Researcher: A tyrosine on one of the target's helices lies against two helices of this 76-residue minibinder. The target is a two-component response regulator from Lactobacillales.

Its sequence is: MYKIAICDDEELQSTLLEKMIDTYMINQGLEVDIDIYSSGESLLRGIRNQEIVYQMIFLDIEMDGINGIETAKFIRESDQQVLLNYITSFDDYTLQSFEVSPFRYLLKPVKENEIRILLDAAVDKISSDNQYLFVKVNRTQYQVRCDQIIRITSEKGRKLRITMCNNQEDIVYYARLKDIIANLGSSIFVQVNYGTIINLNYIERIEDTIVHLTNGDQEVISRGKKKKFVECYRNFIERSLGI

The starting binder, our first reference, is: LKGLTEEQRRRLEIARKKVDAVLKEVKDKGLGLSKKEVQMIASLMQSIFLQQLPFEIAKEAAKEALIELFDIIFNR

Structure prediction before any mutation:
């Protein structure tokens, strides 16, 4: 069961988008519940009063009252997981206005093919299996969720340090980077230098050869790794777009 | 992109003008795009091509534009 919200003050656009989503879900054999809101305020009241958790929200940026960006900021105060999809005209986009993490940014008029590509990627992301890295510490084997790993670094004494998200403690154990990289999914992990593998999901920004991670740490992309890193990062972005 | 009809070439030109404007704005911004900004820009460029072109043509054009974006980001 997928719970989806559409927030657009233009009723015809909401109805057309609802039909496209319904058609996709029927064709995929997926169950969906779509709620339509005519304003950002009504969406926020629906979420707060009914304690509804949406997997996806389609937000028109240009709304009377609070606009879609303001609405998204309020949503992100309590929900970092929902896939936000912004809808706008080309004339109204700006790089400076978006502090909120979108899944997709769509131009009006939204085409059926564009919705299909978006929903293929979104359903895949929501339904994908978690991957695990198996780690042996003092003869005990642990499962570490790959989506919780920020980076893996080499340390002296043939040890690896796994930096975990959400203020979890680092994991330190005996292994070599080359031995574990074959077991890691190459879709989200990339080696940036001889001693470091990062998770592309945890990139905050890149400045020249410095990768800033979401936990505030920094890593340097070595000259010999730059070409492959750029290729892996581009492929990561391409996959998120369904291309 | 070989084998485009005259209409498809015209539509590609329309989309390219918009994408070039986006890429110029990125180039003028200076150092440091966040991953969120990269994802937003990539999505916008894809949507621009999809507005004008069939999926397979738009897909290839979007891949080319993404290479250009990454060249701007990494080869300043």
């Amino acid at each position: 069961m997928y719970k989806i919200a559409i927030c657009d003050d233009e009723e015809l656009q909401s109805t057309l988008l609802e039909k496209m989503i319904d058609t996709y879900m029927i064709n995929q054999g997926l169950e969906v519940d779509i709620d339509i809101y005519s304003s950002g305020e009504s969406l926020l009241r629906g979420i707060r009063n009914q304690e509804i958790v949406y997997q996806m929200i389609f937000l028109d940026i240009e709304m009377d009252g609070i606009n879609g960006i303001e609405t998204a900021k309020f949503i992100r105060e309590s929900d970092q997981q929902v896939l936000l999809n912004y809808i706008t005209s080309f004339d109204d986009y700006t790089l400076q206005s978006f502090e909120v993490s979108p899944f997709r940014y769509l131009l009006k008029p939204v085409k059926e093919n564009e919705i299909r590509i978006l929903l293929d990627a979104a359903v895949d992301k929501i339904s994908s299996d978690n991957q695990y890295l198996f780690v042996k510490v003092n003869r005990t084997q642990y499962q570490v969720r790959c989506d919780q790993i920020i980076r893996i670094t080499s340390e002296k004494g043939r040890k690896l340090r796994i930096t975990m998200c959400n203020n979890q403690e680092d994991i330190v154990y005996y292994a070599r980077l080359k031995d574990i990289i074959a077991n890691l999914g190459s879709s989200i992990f990339v080696q940036v230098n001889y001693g470091t593998i990062i998770n592309l999901n945890y990139i905050e920004r890149i400045e020249d050869t410095i990768v800033h991670l979401t936990n505030g740490d920094q890593e340097v992309i070595s000259r010999g790794k730059k070409k492959k890193f750029v290729e892996c990062y581009r492929n990561f972005i391409e996959r998120s777009l369904g291309i | 992109l070989k084998g485009l009809t005259e209409e498809q070439r015209r539509r590609l030109e329309i989309a390219r003008k918009k994408v070039d404007a986006v890429l110029k704005e990125v180039k003028d911004k200076g150092l440091g795009l966040s991953k969120k900004e990269v994802q937003m820009i990539a999505s916008l460029m894809q949507s621009i091509f999809l507005q004008q072109l069939p999926f397979e043509i738009a897909k290839e054009a979007a891949k080319e534009a993404l290479i250009e974006l990454f060249d701007i980001i990494f080869n300043r």

Modeller: All structures and binding effects here come from computation, not laboratory measurement. Each variant is compared with the reference, meaning the best design so far.

Researcher: Binder M40, in helix 2, rests against target L95, F98 and Y105. Suppose I claim M40S makes a better binder. Do you agree?

Modeller: I disagree; predicted binding is about equal, so M40 stays. Serine keeps only the F98 contact, while binder K29 reaches target L95, which may compensate.

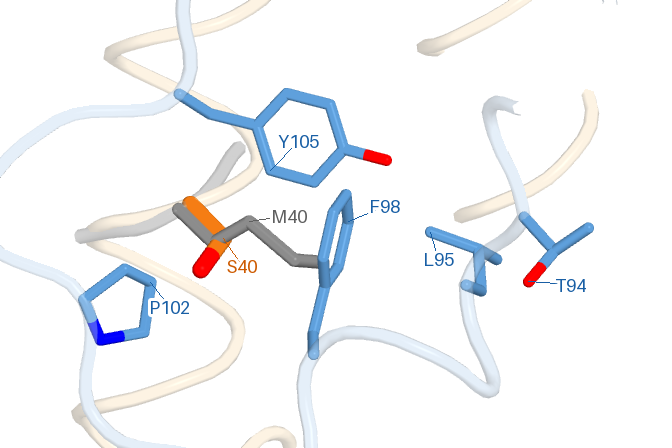
M40S near target T94, L95, F98, P102 and Y105, with the old side chain gray, the new one orange and target residues blue. In every panel, a dashed line is a polar contact in that particular model; the description keeps to bonds found in a majority of the models.

Researcher: Binder V38, also in helix 2, touches target I237. How would V38F change the interaction?

Modeller: It is predicted to weaken it. The ring meets target Y233 instead, and binder F74 loses its contact there, suggesting crowding.

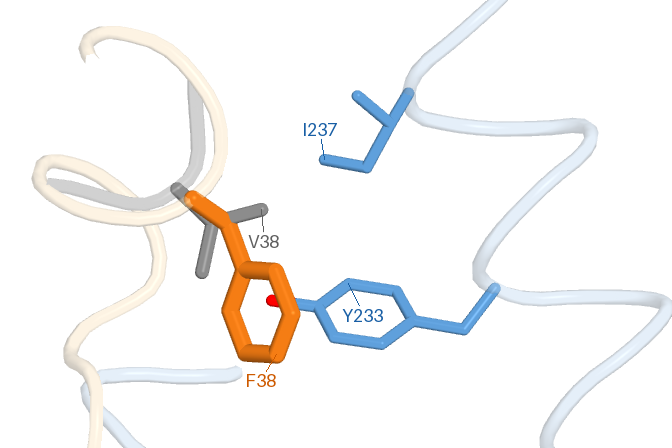
V38F beside target Y233 and I237.

Researcher: In helix 1, binder K18 lies against target F90. Would K18Y outcompete the reference?

Modeller: Plausibly not; they look evenly matched in the predictions, and K18 stays. Tyrosine touches the same F90, apparently with no advantage from pairing two rings.

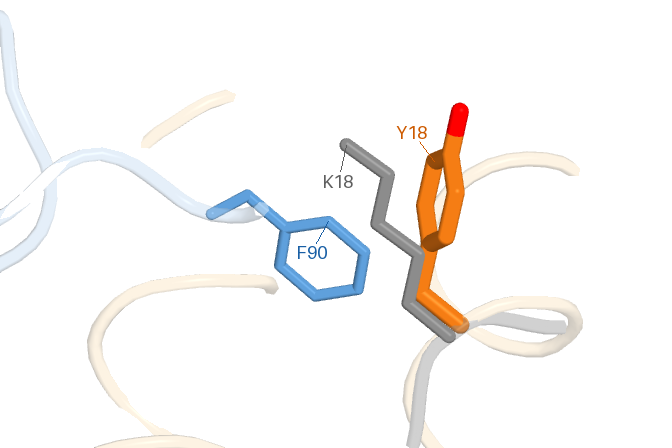
K18Y beside target F90.

Researcher: Binder F74, in helix 3, sits among target I206, K226, F229, V230 and Y233, its backbone hydrogen-bonded to K226. Does F74N disrupt association?

Modeller: Yes, modelled association is weaker. Asparagine only grazes V230, and is probably too small and polar for this largely hydrophobic pocket.

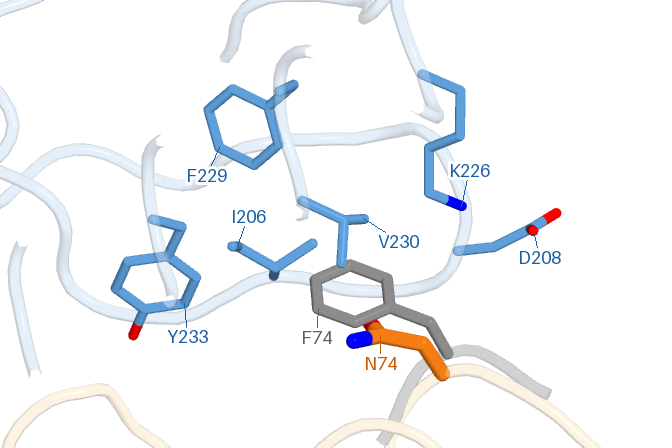
F74N among target I206, D208, K226, F229, V230 and Y233.

Researcher: Binder K36, in helix 2, touches and hydrogen-bonds to target S101. Can you tell me whether K36A damages the interface?

Modeller: No damage is expected: predicted binding is far better, and this becomes the reference. Alanine still touches S101, without the hydrogen bond. Elsewhere, binder K18 trades target F90 for a salt bridge with D91, binder K35 trades target Y233 for F236, and binder V26 meets target Y93. Removing a long, charged side chain may let the binder settle more comfortably.

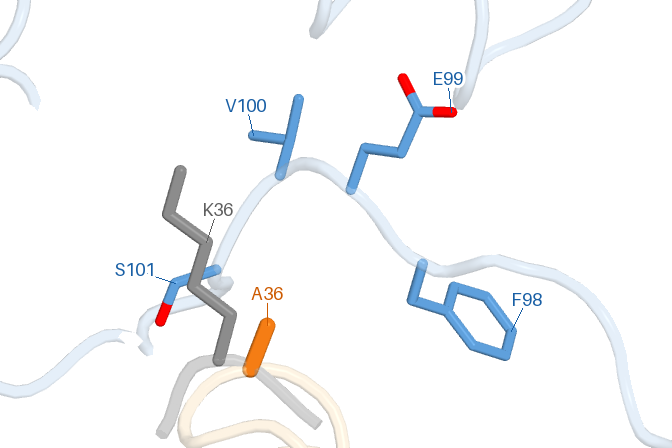
K36A near target F98, E99, V100 and S101.

Researcher: Binder F70, in helix 3, now nestles against target Y233, R234 and I237. My claim is that F70S improves binding. Agree or disagree?

Modeller: Disagree; it is predicted to bind worse. Serine merely brushes target V230 and R234, and new contacts elsewhere apparently cannot replace the ring's broad nonpolar surface.

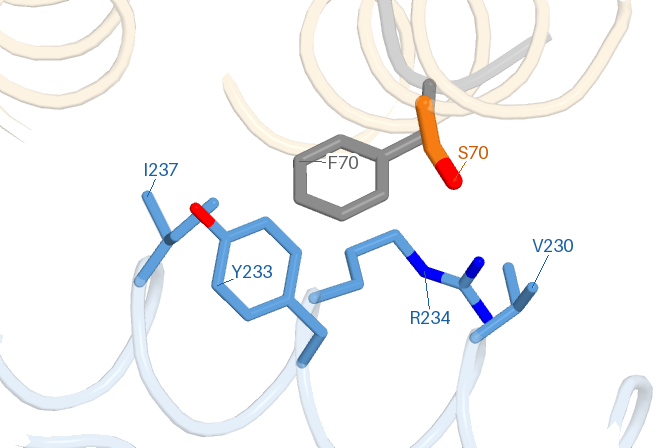
F70S beside target V230, Y233, R234 and I237.

Researcher: That ring's partners include the positively charged R234. What would F70E do to the interaction?

Modeller: It would weaken it greatly, by the prediction. Glutamate does form a salt bridge with target R234 and touches V230, but the Y233 and I237 contacts go. A charge pair probably cannot repay the lost packing and the cost of drawing a carboxylate out of water.

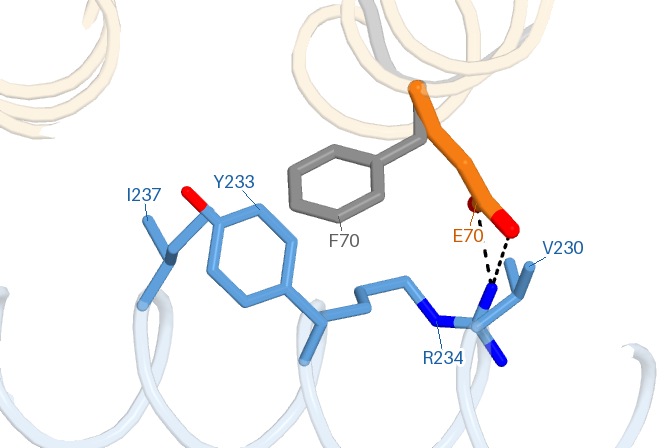
F70E beside target V230, Y233, R234 and I237.

Researcher: Binder F55, in helix 3, leans on target I117. Would F55D beat the reference for the target?

Modeller: Yes, it is expected to, and the new reference carries K36A+F55D. Aspartate keeps the I117 contact, hydrogen-bonds to target N113 and forms a salt bridge with R116. It seems to use polar partners that phenylalanine cannot, although binder K18 loses its salt bridge.

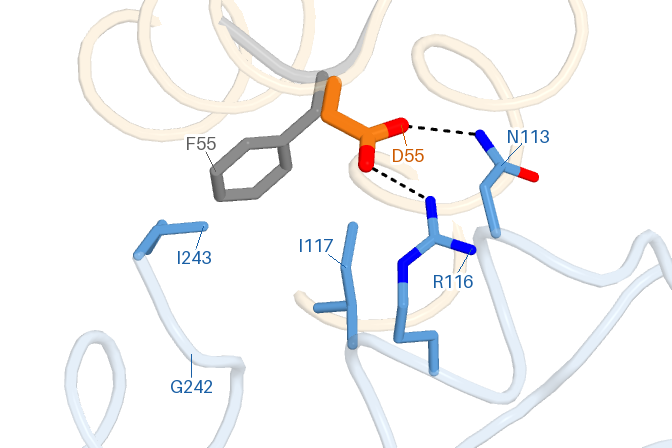
F55D near target N113, R116, I117, G242 and I243.

Researcher: Binder L50, in helix 2, contacts target E114 and I117, and its backbone hydrogen-bonds to K111. Does L50W disrupt association?

Modeller: Yes, computed association suffers. Tryptophan keeps E114 and I117, but the backbone bond disappears and binder D55 loses touch with I117. The bulky ring may push this region apart.

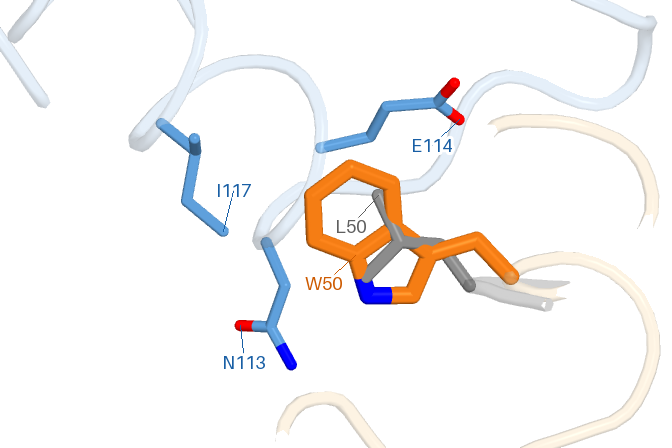
L50W beside target N113, E114 and I117.

Researcher: Binder Q39, in helix 2, currently touches target P102 and hydrogen-bonds to S240. Does Q39F damage the interface?

Modeller: Yes, binding is predicted to suffer. Phenylalanine lies against target P102, F236, I237 and S240, but cannot make the hydrogen bond. The polar interaction may matter more here than extra packing.

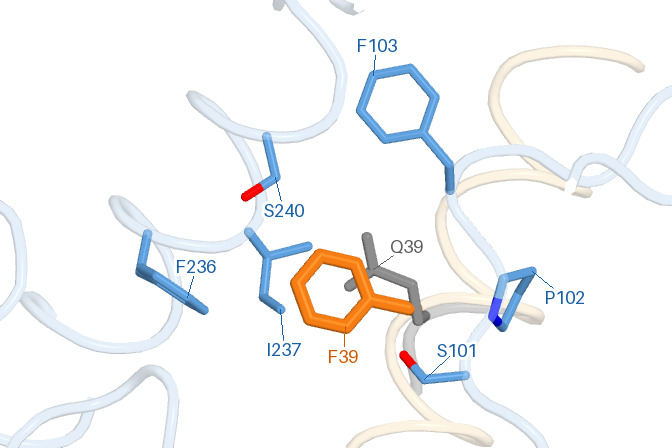
Q39F among target S101, P102, F103, F236, I237 and S240.

Researcher: Back to binder F70, against target Y233, R234 and I237. Would you agree that F70G makes a better binder?

Modeller: No; predicted binding is far worse. Glycine holds no stable contact with the target. As with serine and glutamate, losing the ring is the likely cause, and glycine may also loosen the helix.

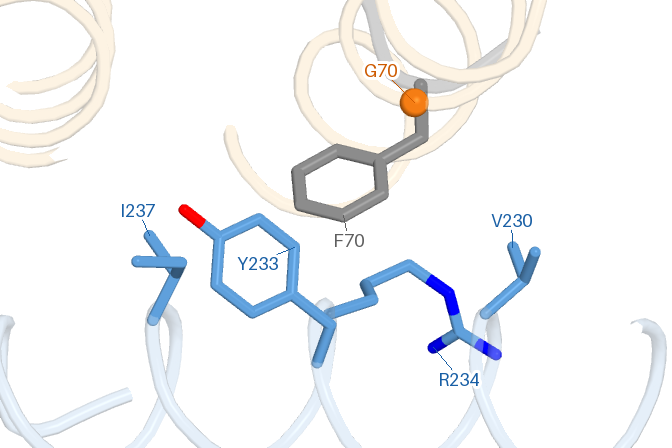
F70G beside target V230, Y233, R234 and I237.

Researcher: Binder K63, in helix 3, touches target I243. How would K63R change the interaction?

Modeller: Little change is predicted, so K63 stays. Arginine keeps I243 and reaches target E238 without forming a salt bridge. Either long, positive side chain seems adequate.

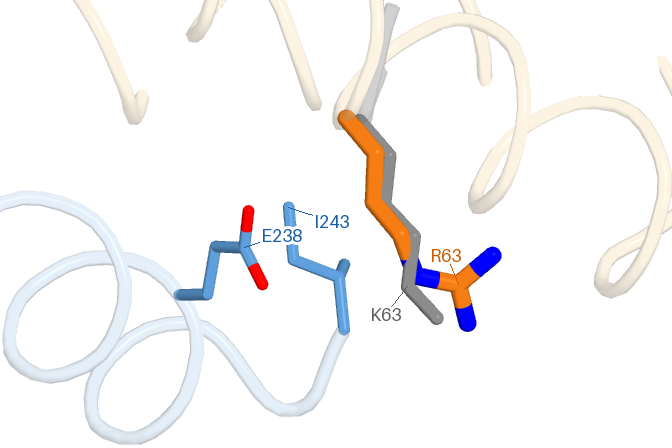
K63R beside target E238 and I243.

Researcher: Consider binder L50 again, against target E114 and I117. Would L50Y outcompete the reference?

Modeller: No, it is expected to lose. Like tryptophan, tyrosine keeps those contacts but gives up the backbone bond to target K111, and binder D55 again leaves I117. Both substitutions suggest that large aromatics fit poorly here.

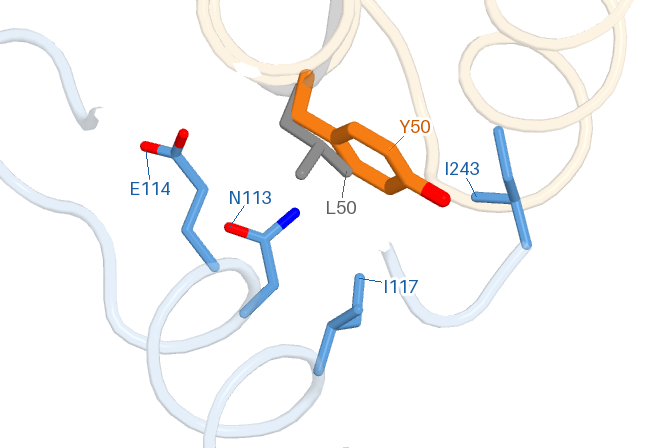
L50Y near target N113, E114, I117 and I243.

Researcher: Binder L33, in the loop before helix 2, only skims target R205 and I206. Does L33D disrupt association?

Modeller: No, predicted association improves, and the substitution joins the reference. D33 makes a backbone-to-backbone hydrogen bond with I206, on a target strand, and binder K35 gains one to the backbone of target I203. Aspartate may favor a loop shape that pairs with this strand; no salt bridge with R205 appears.

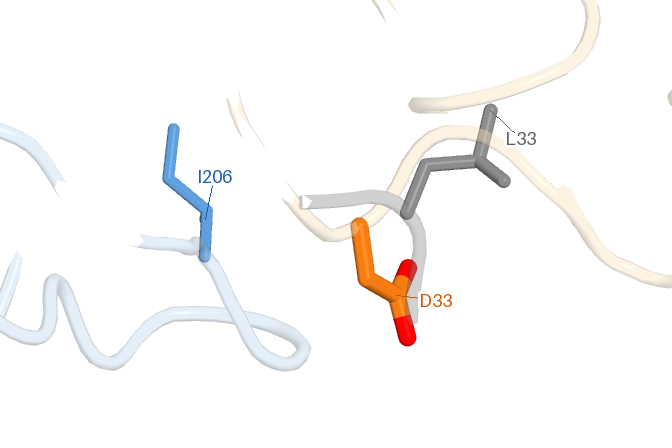
L33D beside target I206.

Researcher: With D33 in place, binder K63 still touches target I243. Does K63R harm this interface?

Modeller: No, modelled binding holds about level, and the reference is unchanged. Arginine again adds contact with target E238, to no evident benefit.

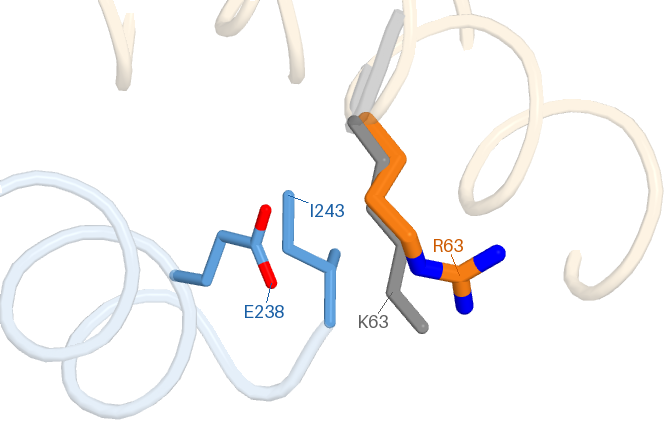
K63R in the D33 background, beside target E238 and I243.

Researcher: Which design is best overall?

Modeller: K36A+F55D+L33D, which is predicted to bind far better than the start and has a confidently modelled interface.

Its sequence is: LKGLTEEQRRRLEIARKKVDAVLKEVKDKGLGDSKAEVQMIASLMQSIFLQQLPDEIAKEAAKEALIELFDIIFNR

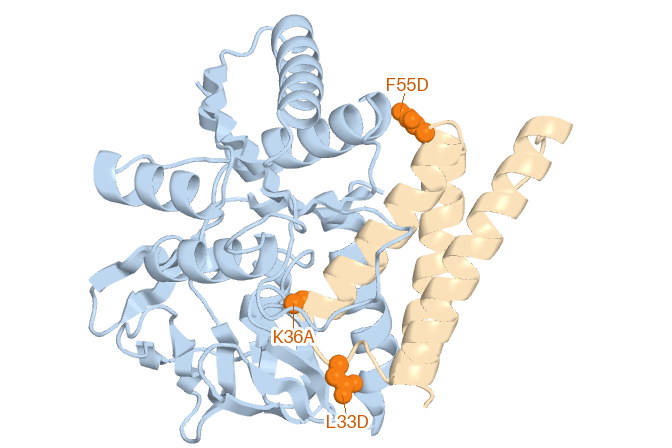
The final complex, with the target pale blue, the binder pale orange and the K36A+F55D+L33D side chains as orange spheres.

Researcher: What does this target want from a binder?

Modeller: The predictions favor large hydrophobic side chains at binder F70 and F74, covering the surface around target Y233. Along helix 2, binder L44 lies against target F90, Y93, Y105 and L107, while binder K35, S43, S47 and Q51 hydrogen-bond to target backbone, though no variant probes those positions.

They also favor a small residue at binder position 36, aspartate at 55 facing target N113 and R116, and aspartate at 33 beside the target strand. Binder positions 18, 40 and 63 tolerate the substitutions tried without gaining from them. The predictions discourage small or polar replacements for the two anchoring rings, and aromatics in place of binder V38, Q39 or L50, where valine, a hydrogen-bonding glutamine and leucine fare better.